User: The target is the Pcc1-like subunit of the KEOPS complex from Acidianus, possibly one domain of it: MKANIKIVADSYYAKEIVESMKIDNVDIPKGMDIKMSYTKNQIIVELSIEVTSSKSILTLRNTADEILEQITLLNNLLQKKDR
The starting binder is a nanobody, numbered straight along its chain: QVQLQESGGGLEQAGDSLRLSCAASGLILRNPLRGWFRQAPGKEREFVAYIDWSGRDIYYTNSVKGRFTISRDNAKNTVYLQMNSLKPEDTAVYYCARLLFLGDVLDEELASYWGQGTQVTVSS

Here is the predicted structure of the unmutated complex.
């Protein structure tokens, strides 16, 4: 049984952020899959985990939170550099 | 909840050695870079060193190159800074940070988490 989260975030820097995050997130929790992609103006992250316990759901949620934090920091820095 | 805890600071004499530790808890994803910064009294915080997850991508600021060694123990989720041949100029609060990777950019704004700092004082 799998649980899923899909993150869609608007960003002018979607390509740069996804390429950076692919480098940053190469060792992921067992039973988890993370797929990252982008459009011209959107970051798309799809997370799934094999549910074996309630800890699996907590791991999924906390992983999504870490990814959102990465997106926010990278987007803010890139926006500042364009000013 | 993610926490970074520095330890190992203290008072040393010039020429002595000191080893700092930075333990991370609550972090699930592999942090790509862990780094050390320092802030001397009346100065801006400055970069000291970083190490990537693999331990292969290591960088030092010029003033510490050859004297400081960064390493990590991924089983303990801990990063170390071995500081040899200490100088009075090394006196500062040393901070550990989790850094995101963005190409060749090294900026403290890439730090998603900071430790509380540990004081290192080097007397002549």
């Amino acid at each position: 049984m799998k649980a899923n989260i899909k993150i869609v975030a608007d960003s002018y820097y979607a390509k740069e952020i996804v390429e950076s995050m692919k480098i940053d997130n190469v060792d992921i929790p067992k039973g988890m899959d993370i797929k990252m992609s982008y459009t011209k103006n959107q970051i798309i992250v799809e997370l799934s985990i094999e549910v074996t316990s309630s800890k699996s759901i907590l791991t999924l949620r906390n992983t999504a939170d870490e990814i959102l934090e990465q997106i926010t920091l990278l987007n803010n820095l890139l926006q500042k550099k364009d000013r | 909840q993610v926490q970074l805890q520095e330890s190992g600071g203290g008072l040393e004499q010039a020429g002595d050695s000191l080893r700092l530790s930075c333990a991370a808890s609550g972090l699930i994803l592999r942090n790509p870079l862990r780094g050390w910064f320092r802030q001397a009294p009346g100065k801006e915080r400055e970069f000291v060193a970083y190490i990537d997850w693999s331990g292969r991508d290591i960088y030092y600021t010029n003033s510490v190159k050859g004297r400081f060694t960064i390493s990590r123990d991924n089983a303990k989720n801990t990063v170390y800074l071995q500081m040899n041949s200490l100088k009075p100029e090394d006196t500062a609060v040393y901070y550990c940070a989790r850094l995101l990777f963005l190409g060749d950019v090294l900026d403290e704004e890439l730090a998603s988490y900071w430790g509380q700092g540990t004081q290192v004082t080097v007397s002549s």
Where does it sit?

Reply: Mostly against two target helices and the loop after the first. CDR1 lies near T63 and E66 on one helix and V26 and D27 in the loop. CDR3 reaches S20, I23 and D24, then runs along a greasy stripe, L73, L74, L77 and L78, edged by E69 and K80. Structures and outcomes here are all calculated, and none has been measured. Each variant is compared with the reference, the best design so far, and replaces it only if predicted to be better.

User: Start with R56S/S112N, one swap in CDR2 and one in CDR3.

Reply: This variant is computed to be favorable, so both swaps enter the reference. Position 56 has no steady target contact before or after. S112 only brushes the target's L73, while N112 brushes E69 as well, and F101 now packs against S20. The larger polar side chain at 112 may help a little, but the contacts explain the gain only thinly.

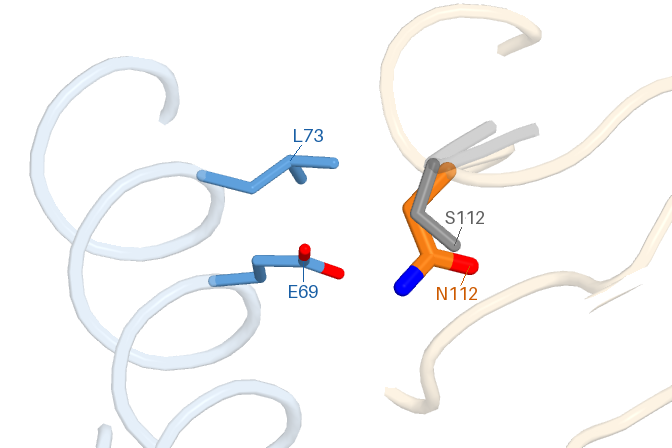
Close-up of S112N, with the old side chain gray, the new one orange and target residues E69 and L73 blue. These views use one predicted model apiece and draw its polar contacts as dashes; the discussion ignores those that don't recur across predictions.

User: Next, three CDR1 swaps: L29H/N31K/P32V.

Reply: It is much less likely to bind, by the model, and the reference stays. L29 packs among the target's N25, T63, E66 and I67, and its backbone H-bonds to E66. N31 and P32 only graze D24. The variant has no reliable modelled placement, so its new contacts are unknown. One inference is that polar H29 suits the greasy part of that pocket less well than leucine.

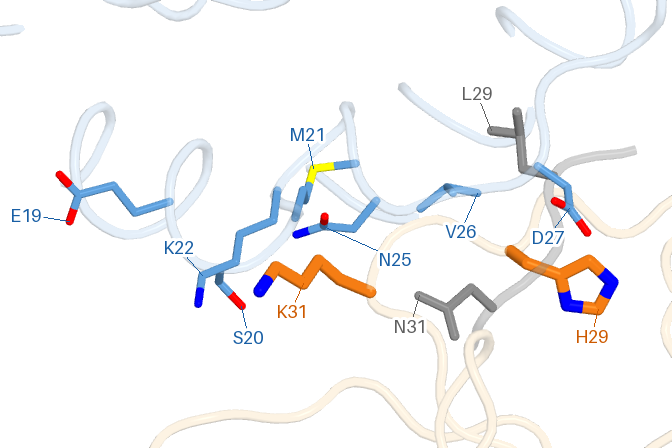
L29H and N31K near target residues N25, V26 and D27.

User: What about F101G/L102G/N112S in CDR3?

Reply: The predicted effect is strongly negative. In the reference, F101 packs on S20 and I23 with a backbone H-bond to D24, L102 packs on E16 and L78, and N112 lightly meets E69 and L73. No trustworthy pose replaces these. Glycine has no side chain to fill the space, which probably matters more than the small change at 112, though the three are not separated.

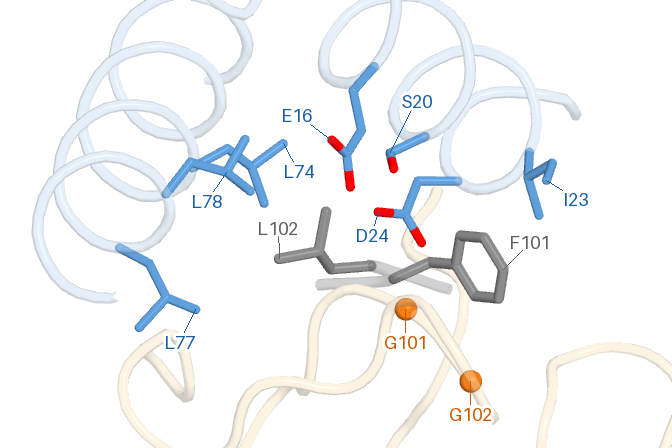
F101G and L102G laid onto the reference's pose, near target residues S20, I23, D24 and L78.

User: And W53Y/L99Y, a CDR2 swap with a CDR3 swap?

Reply: This one is expected to be a far weaker binder. Yet W53 only skims the target's D27, and L99 only skims D24. The variant's own contacts can't be read with confidence, and such light touches don't explain so large a predicted loss.

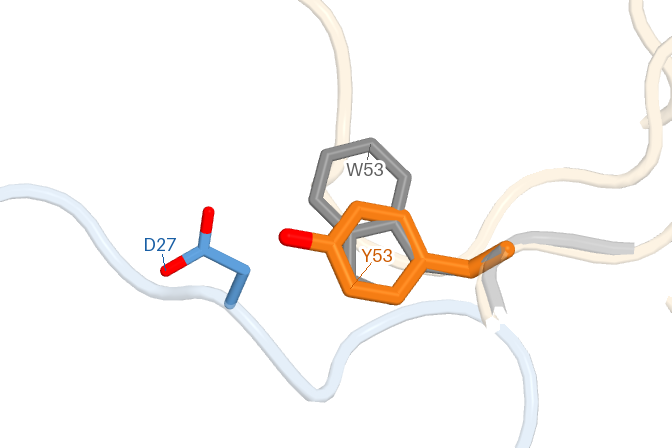
W53Y laid onto the reference's pose, near target residue D27.

User: Try L100A/L102I, both in CDR3.

Reply: By the model, it is much less likely to bind. L100 covers the target's Q70, L73 and L74, while L102 sits on E16 and L78. Where the new side chains settle is uncertain. Alanine is much smaller than leucine, so it likely leaves part of the greasy stripe uncovered; the share due to L102I is unknown.

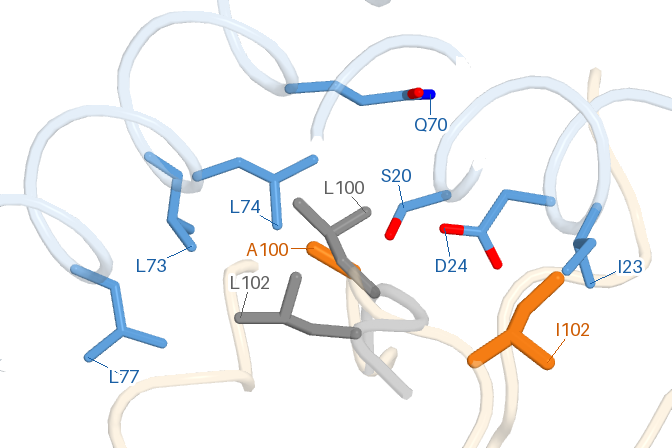
L100A and L102I laid onto the reference's pose, near target residues Q70, L73, L74 and L77.

User: Now L29E/R30N in CDR1 with Y113D in CDR3.

Reply: The computed result is highly unfavorable. L29 loses its confident place beside T63, E66 and I67, R30 its salt bridge with the target's D27, and Y113 its H-bond to E69. Charge offers a likely reason: E29 and D113 bring negative charge toward acidic target residues, while N30 gives up a positive one.

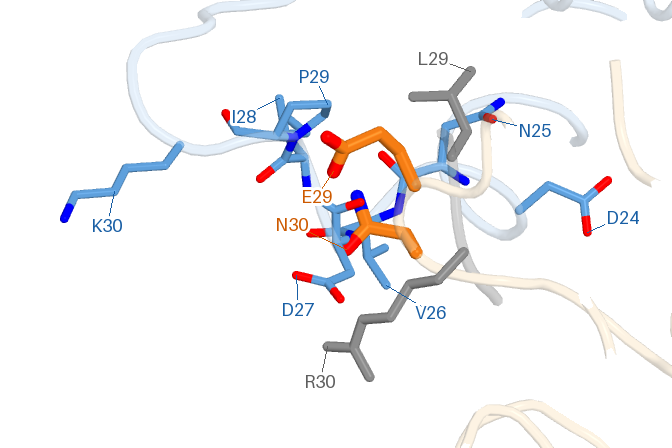
L29E and R30N laid onto the reference's pose, near target residues D24, N25 and D27.

User: L102H/D107Y, again in CDR3?

Reply: It is predicted to bind more weakly, a plain loss. L102 packs on the target's E16 and L78, and D107 forms a salt bridge with K81. Neither contact is confidently kept. Tyrosine lacks the negative charge that pairs with K81, a plausible cost, but L102H could be just as responsible.

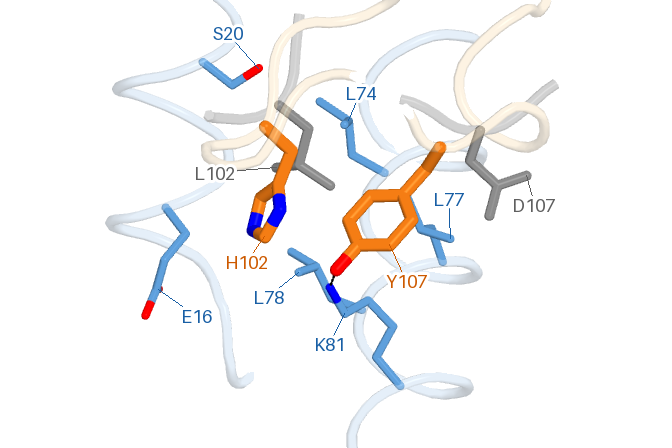
L102H and D107Y near target residues E16, L78 and K81.

User: How does R30Y/L110I do, with one swap in CDR1 and one in CDR3?

Reply: Very poorly in the prediction: it is expected to be a much weaker binder. R30 packs on and pairs with the target's D27, and L110 packs on L77. The model doesn't settle on a pose for the variant. Losing the positive charge opposite D27 is the simplest inference, with L110I's part unresolved.

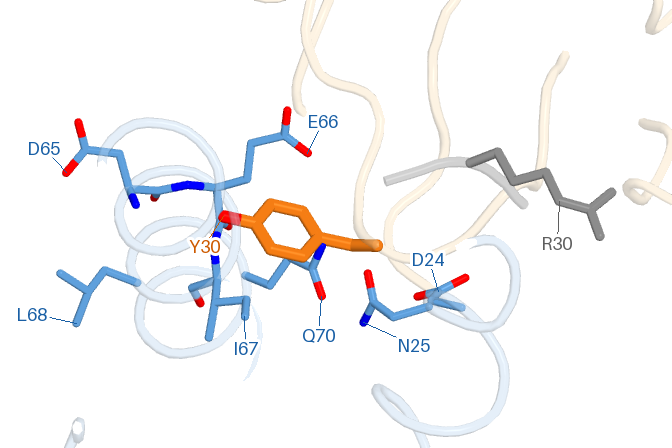
R30Y laid onto the reference's pose, near target residues D24, N25 and E66.

User: N31D/L100E, adding an acid to each of CDR1 and CDR3?

Reply: The predicted effect is negative, and large. N31 barely meets the target's D24, whereas L100 packs on Q70, L73 and L74. The replacements have no dependable contacts. A charged side chain is probably a poor match for the leucines under position 100, and D31 would also sit near acidic D24.

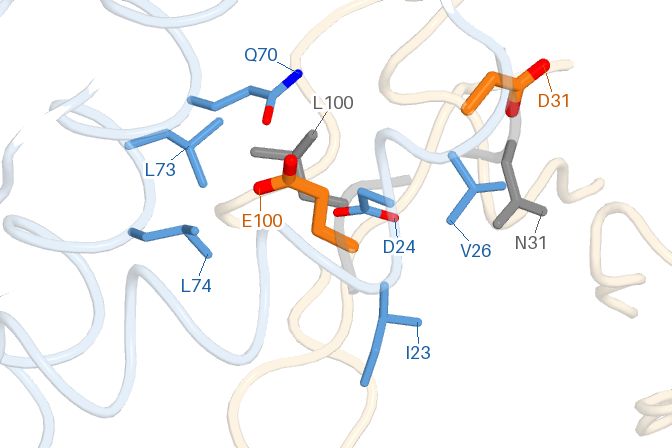
N31D and L100E laid onto the reference's pose, near target residues D24, Q70, L73 and L74.

User: L29I/L102Y keeps a greasy residue in CDR1 and puts an aromatic in CDR3.

Reply: Even so, it is much less likely to bind, according to the model. L29 rests on N25, T63, E66 and I67, and L102 on E16 and L78, but the variant's arrangement is unclear. Isoleucine is as greasy as leucine but shaped differently, and tyrosine is bulkier, so fit may be the problem at either site.

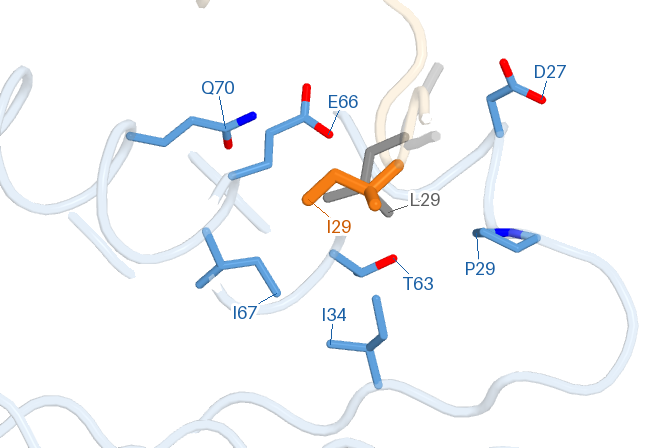
L29I near target residues T63, E66 and I67.

User: I28L/R98W/L100D, with one swap in CDR1 and two in CDR3?

Reply: That is computed to be strongly unfavorable. I28 packs on the target's P29, N62 and T63 and makes a backbone H-bond to E66; R98 just reaches N25 and Q70; L100 covers Q70, L73 and L74. None of this is confidently retained. The likeliest culprit is D100, a charge set against leucines, but the variant can't prove it.

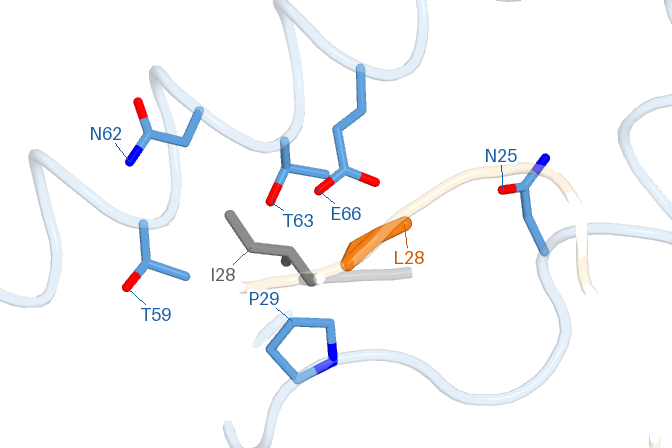
I28L laid onto the reference's pose, near target residues P29, N62, T63 and E66.

User: Then I28V/R30F in CDR1.

Reply: The variant is predicted to bind far more weakly. I28's packing on P29, N62 and T63 and R30's salt bridge with D27 are both lost from confident view. Phenylalanine cannot supply the charge that pairs with D27, which may account for much of the drop. I28V is a milder change whose own effect stays hidden.

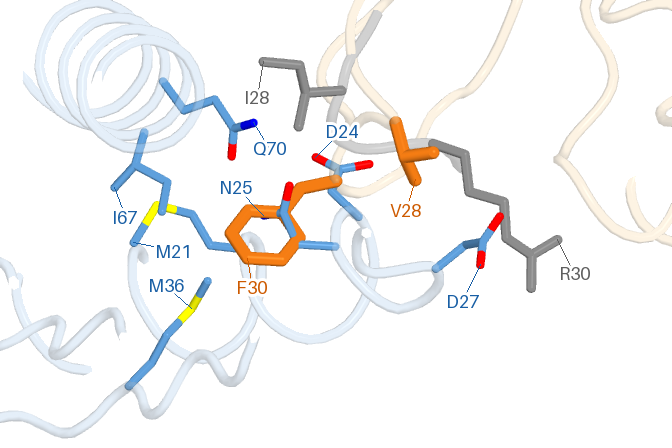
I28V and R30F laid onto the reference's pose, near target residues D24, N25 and D27.

User: L29F/G103S, in CDR1 and CDR3?

Reply: Again the predicted effect is negative and large. L29 is tucked among N25, T63, E66 and I67, while G103 makes only slight contact with S20. No firm pose emerges for the pair. Phenylalanine is larger than leucine and may not fit that space, though G103S is not ruled out.

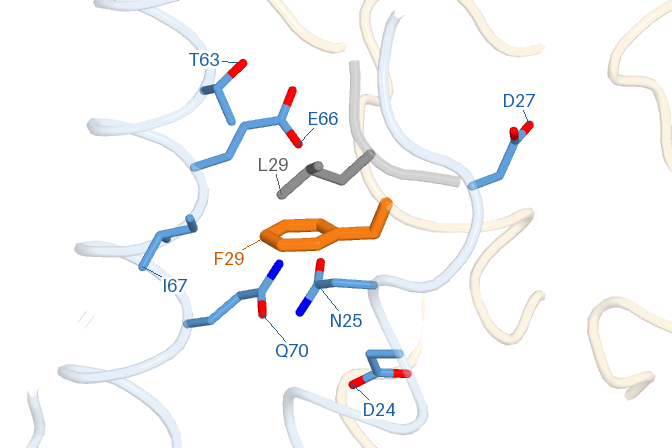
L29F laid onto the reference's pose, near target residues N25, T63, E66 and I67.

User: L100I/F101L changes neighbors in CDR3 but keeps both greasy.

Reply: It is expected to be a weaker binder, by a clear margin. L100 packs on Q70, L73 and L74; F101 packs on S20 and I23 and holds D24 through its backbone. What the new pair touches is uncertain. Since greasiness is kept, altered shape is a possible reason, but the contacts don't settle it.

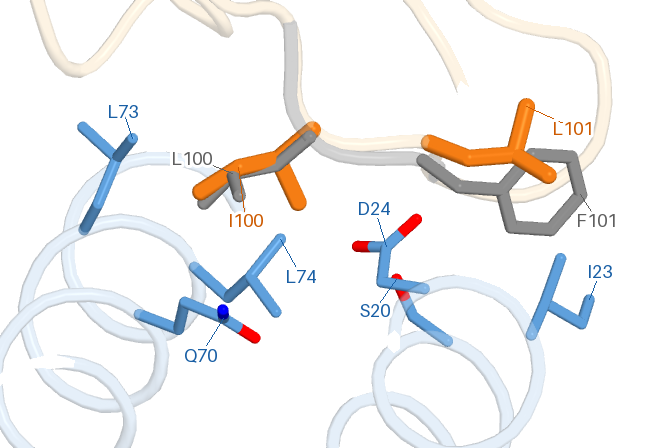
L100I and F101L near target residues S20, I23, L73 and L74.

User: What about I28T/N31G in CDR1 with F101K in CDR3?

Reply: The model computes this as favorable, and all three swaps join the reference. T28 trades I28's packing for H-bonds to the target's T63 and E66, and keeps the backbone H-bond to E66. G31 lightly touches D24, V26 and D27. K101 still packs on I23, with backbone H-bonds to S20 and D24, and N112 now packs on L73. Threonine's polar side chain plausibly helps, but the gain belongs to the set.

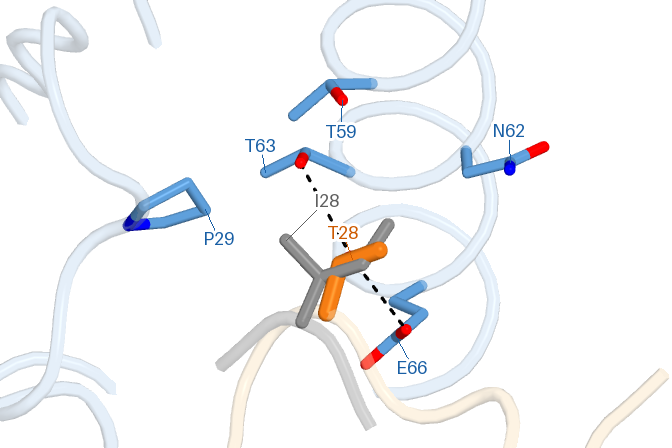
I28T near target residues N62, T63 and E66.

User: Against that new reference, G26I/Y113R, in CDR1 and CDR3?

Reply: This variant is less likely to bind, by the model. G26's faint touch on E66 disappears, and R113 replaces Y113's H-bond to E69 with a salt bridge. T28 gains packing on T63 and L29 on N25, but T28's backbone H-bond to E66 is lost. That loss may outweigh the new charge pair.

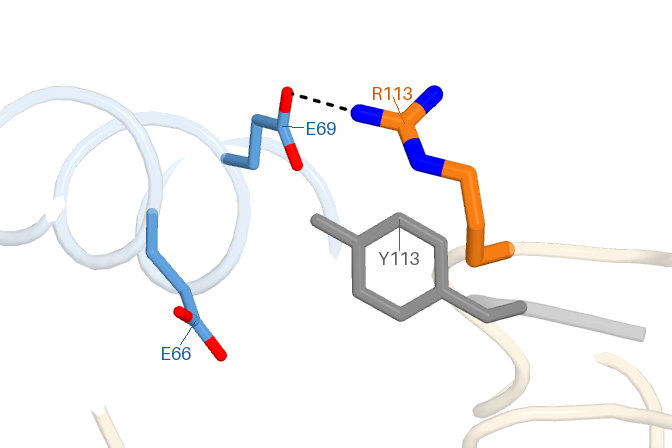
Y113R near target residues E66 and E69.

User: K101H/L110F, both in CDR3?

Reply: The predicted effect is close to neutral, so the reference is unchanged. H101 keeps the packing on I23 and the backbone H-bonds to S20 and D24, F110 stays on L77, and L102 adds packing on L74. Nearly the same contacts fit a nearly equal result.

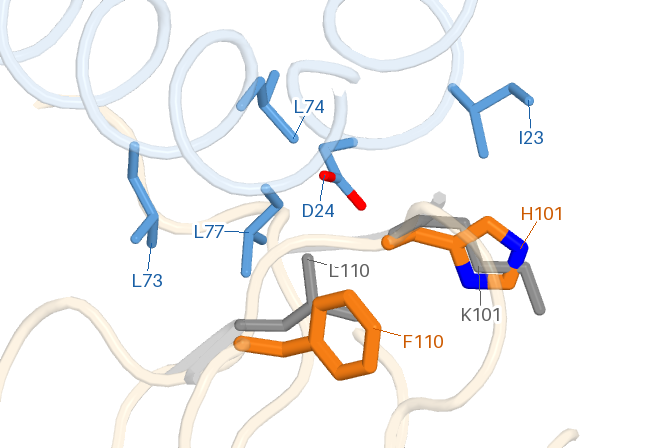
K101H and L110F near target residues I23, D24 and L77.

User: And P32L/V105L, one swap in CDR1 and one in CDR3?

Reply: It is predicted to bind much more tightly, and both swaps are carried forward. P32 packs on D24; L32 instead makes a backbone H-bond to D24 and packs on V26. V105 barely meets K81, while L105 packs on it. R98 gains a salt bridge with D24, and T28 packs on T63. There are losses too: L29's packing on E66, K101's backbone H-bond to D24 and N112's packing on L73. The larger leucines may simply cover more of the target, but their shares are not separated.

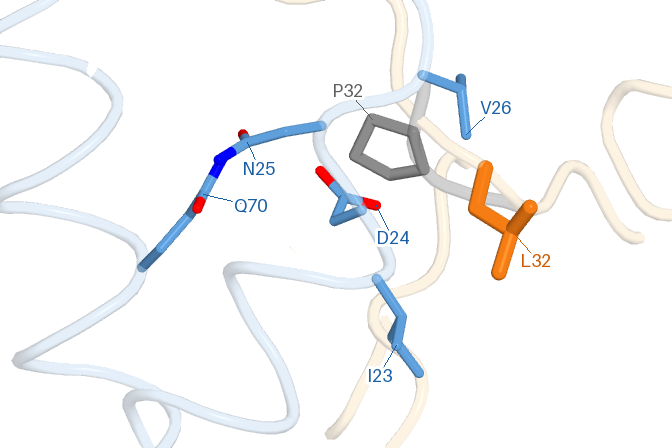
P32L near target residues I23, D24, N25 and V26.

User: So which design ends up best?

Reply: The last one, carrying R56S, S112N, I28T, N31G, F101K, P32L and V105L. It is computed to be far better than the start, with a confidently modelled interface, though real binding is untested: QVQLQESGGGLEQAGDSLRLSCAASGLTLRGLLRGWFRQAPGKEREFVAYIDWSGSDIYYTNSVKGRFTISRDNAKNTVYLQMNSLKPEDTAVYYCARLLKLGDLLDEELANYWGQGTQVTVSS

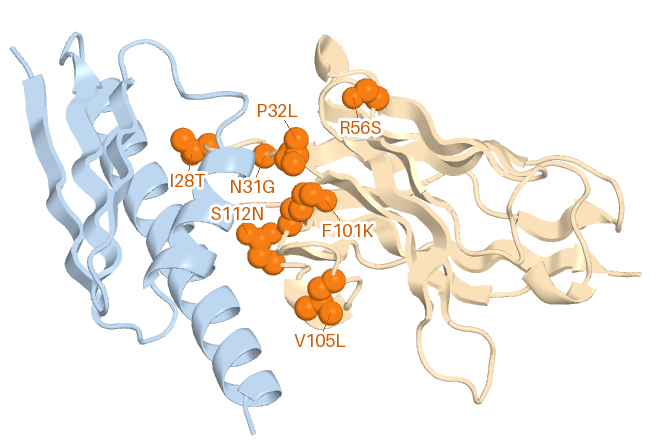
The whole final complex, with the target pale blue, the binder pale orange and the side chains that differ from the start as orange spheres.

User: What does this target want from a binder?

Reply: The predictions favor leucine at 100 and 102, against the target's L73, L74 and L78. Every replacement tried there, whether small, charged, polar or just differently shaped, sits in a losing variant. L29 follows the same pattern beside T63 and I67. Those swaps always came with others, so the case is consistent rather than proven.

Around the greasy stripe, charge and polarity matter. Keep R30 facing D27, since the variants with N, Y or F there all lose. E109 pairs with K80 in the final model, though no swap tests it. Y113 suits E69: D113 and R113 both appear in losing variants, so a salt bridge alone is no guarantee.

Other positions have more room. T28 and K101 arrive with a gain, and H101 with F110 is about level. L32 and L105 come with the large improvement, toward V26 and K81. What to avoid is acids or shrunken side chains over the leucines, and loss of positive charge near D27.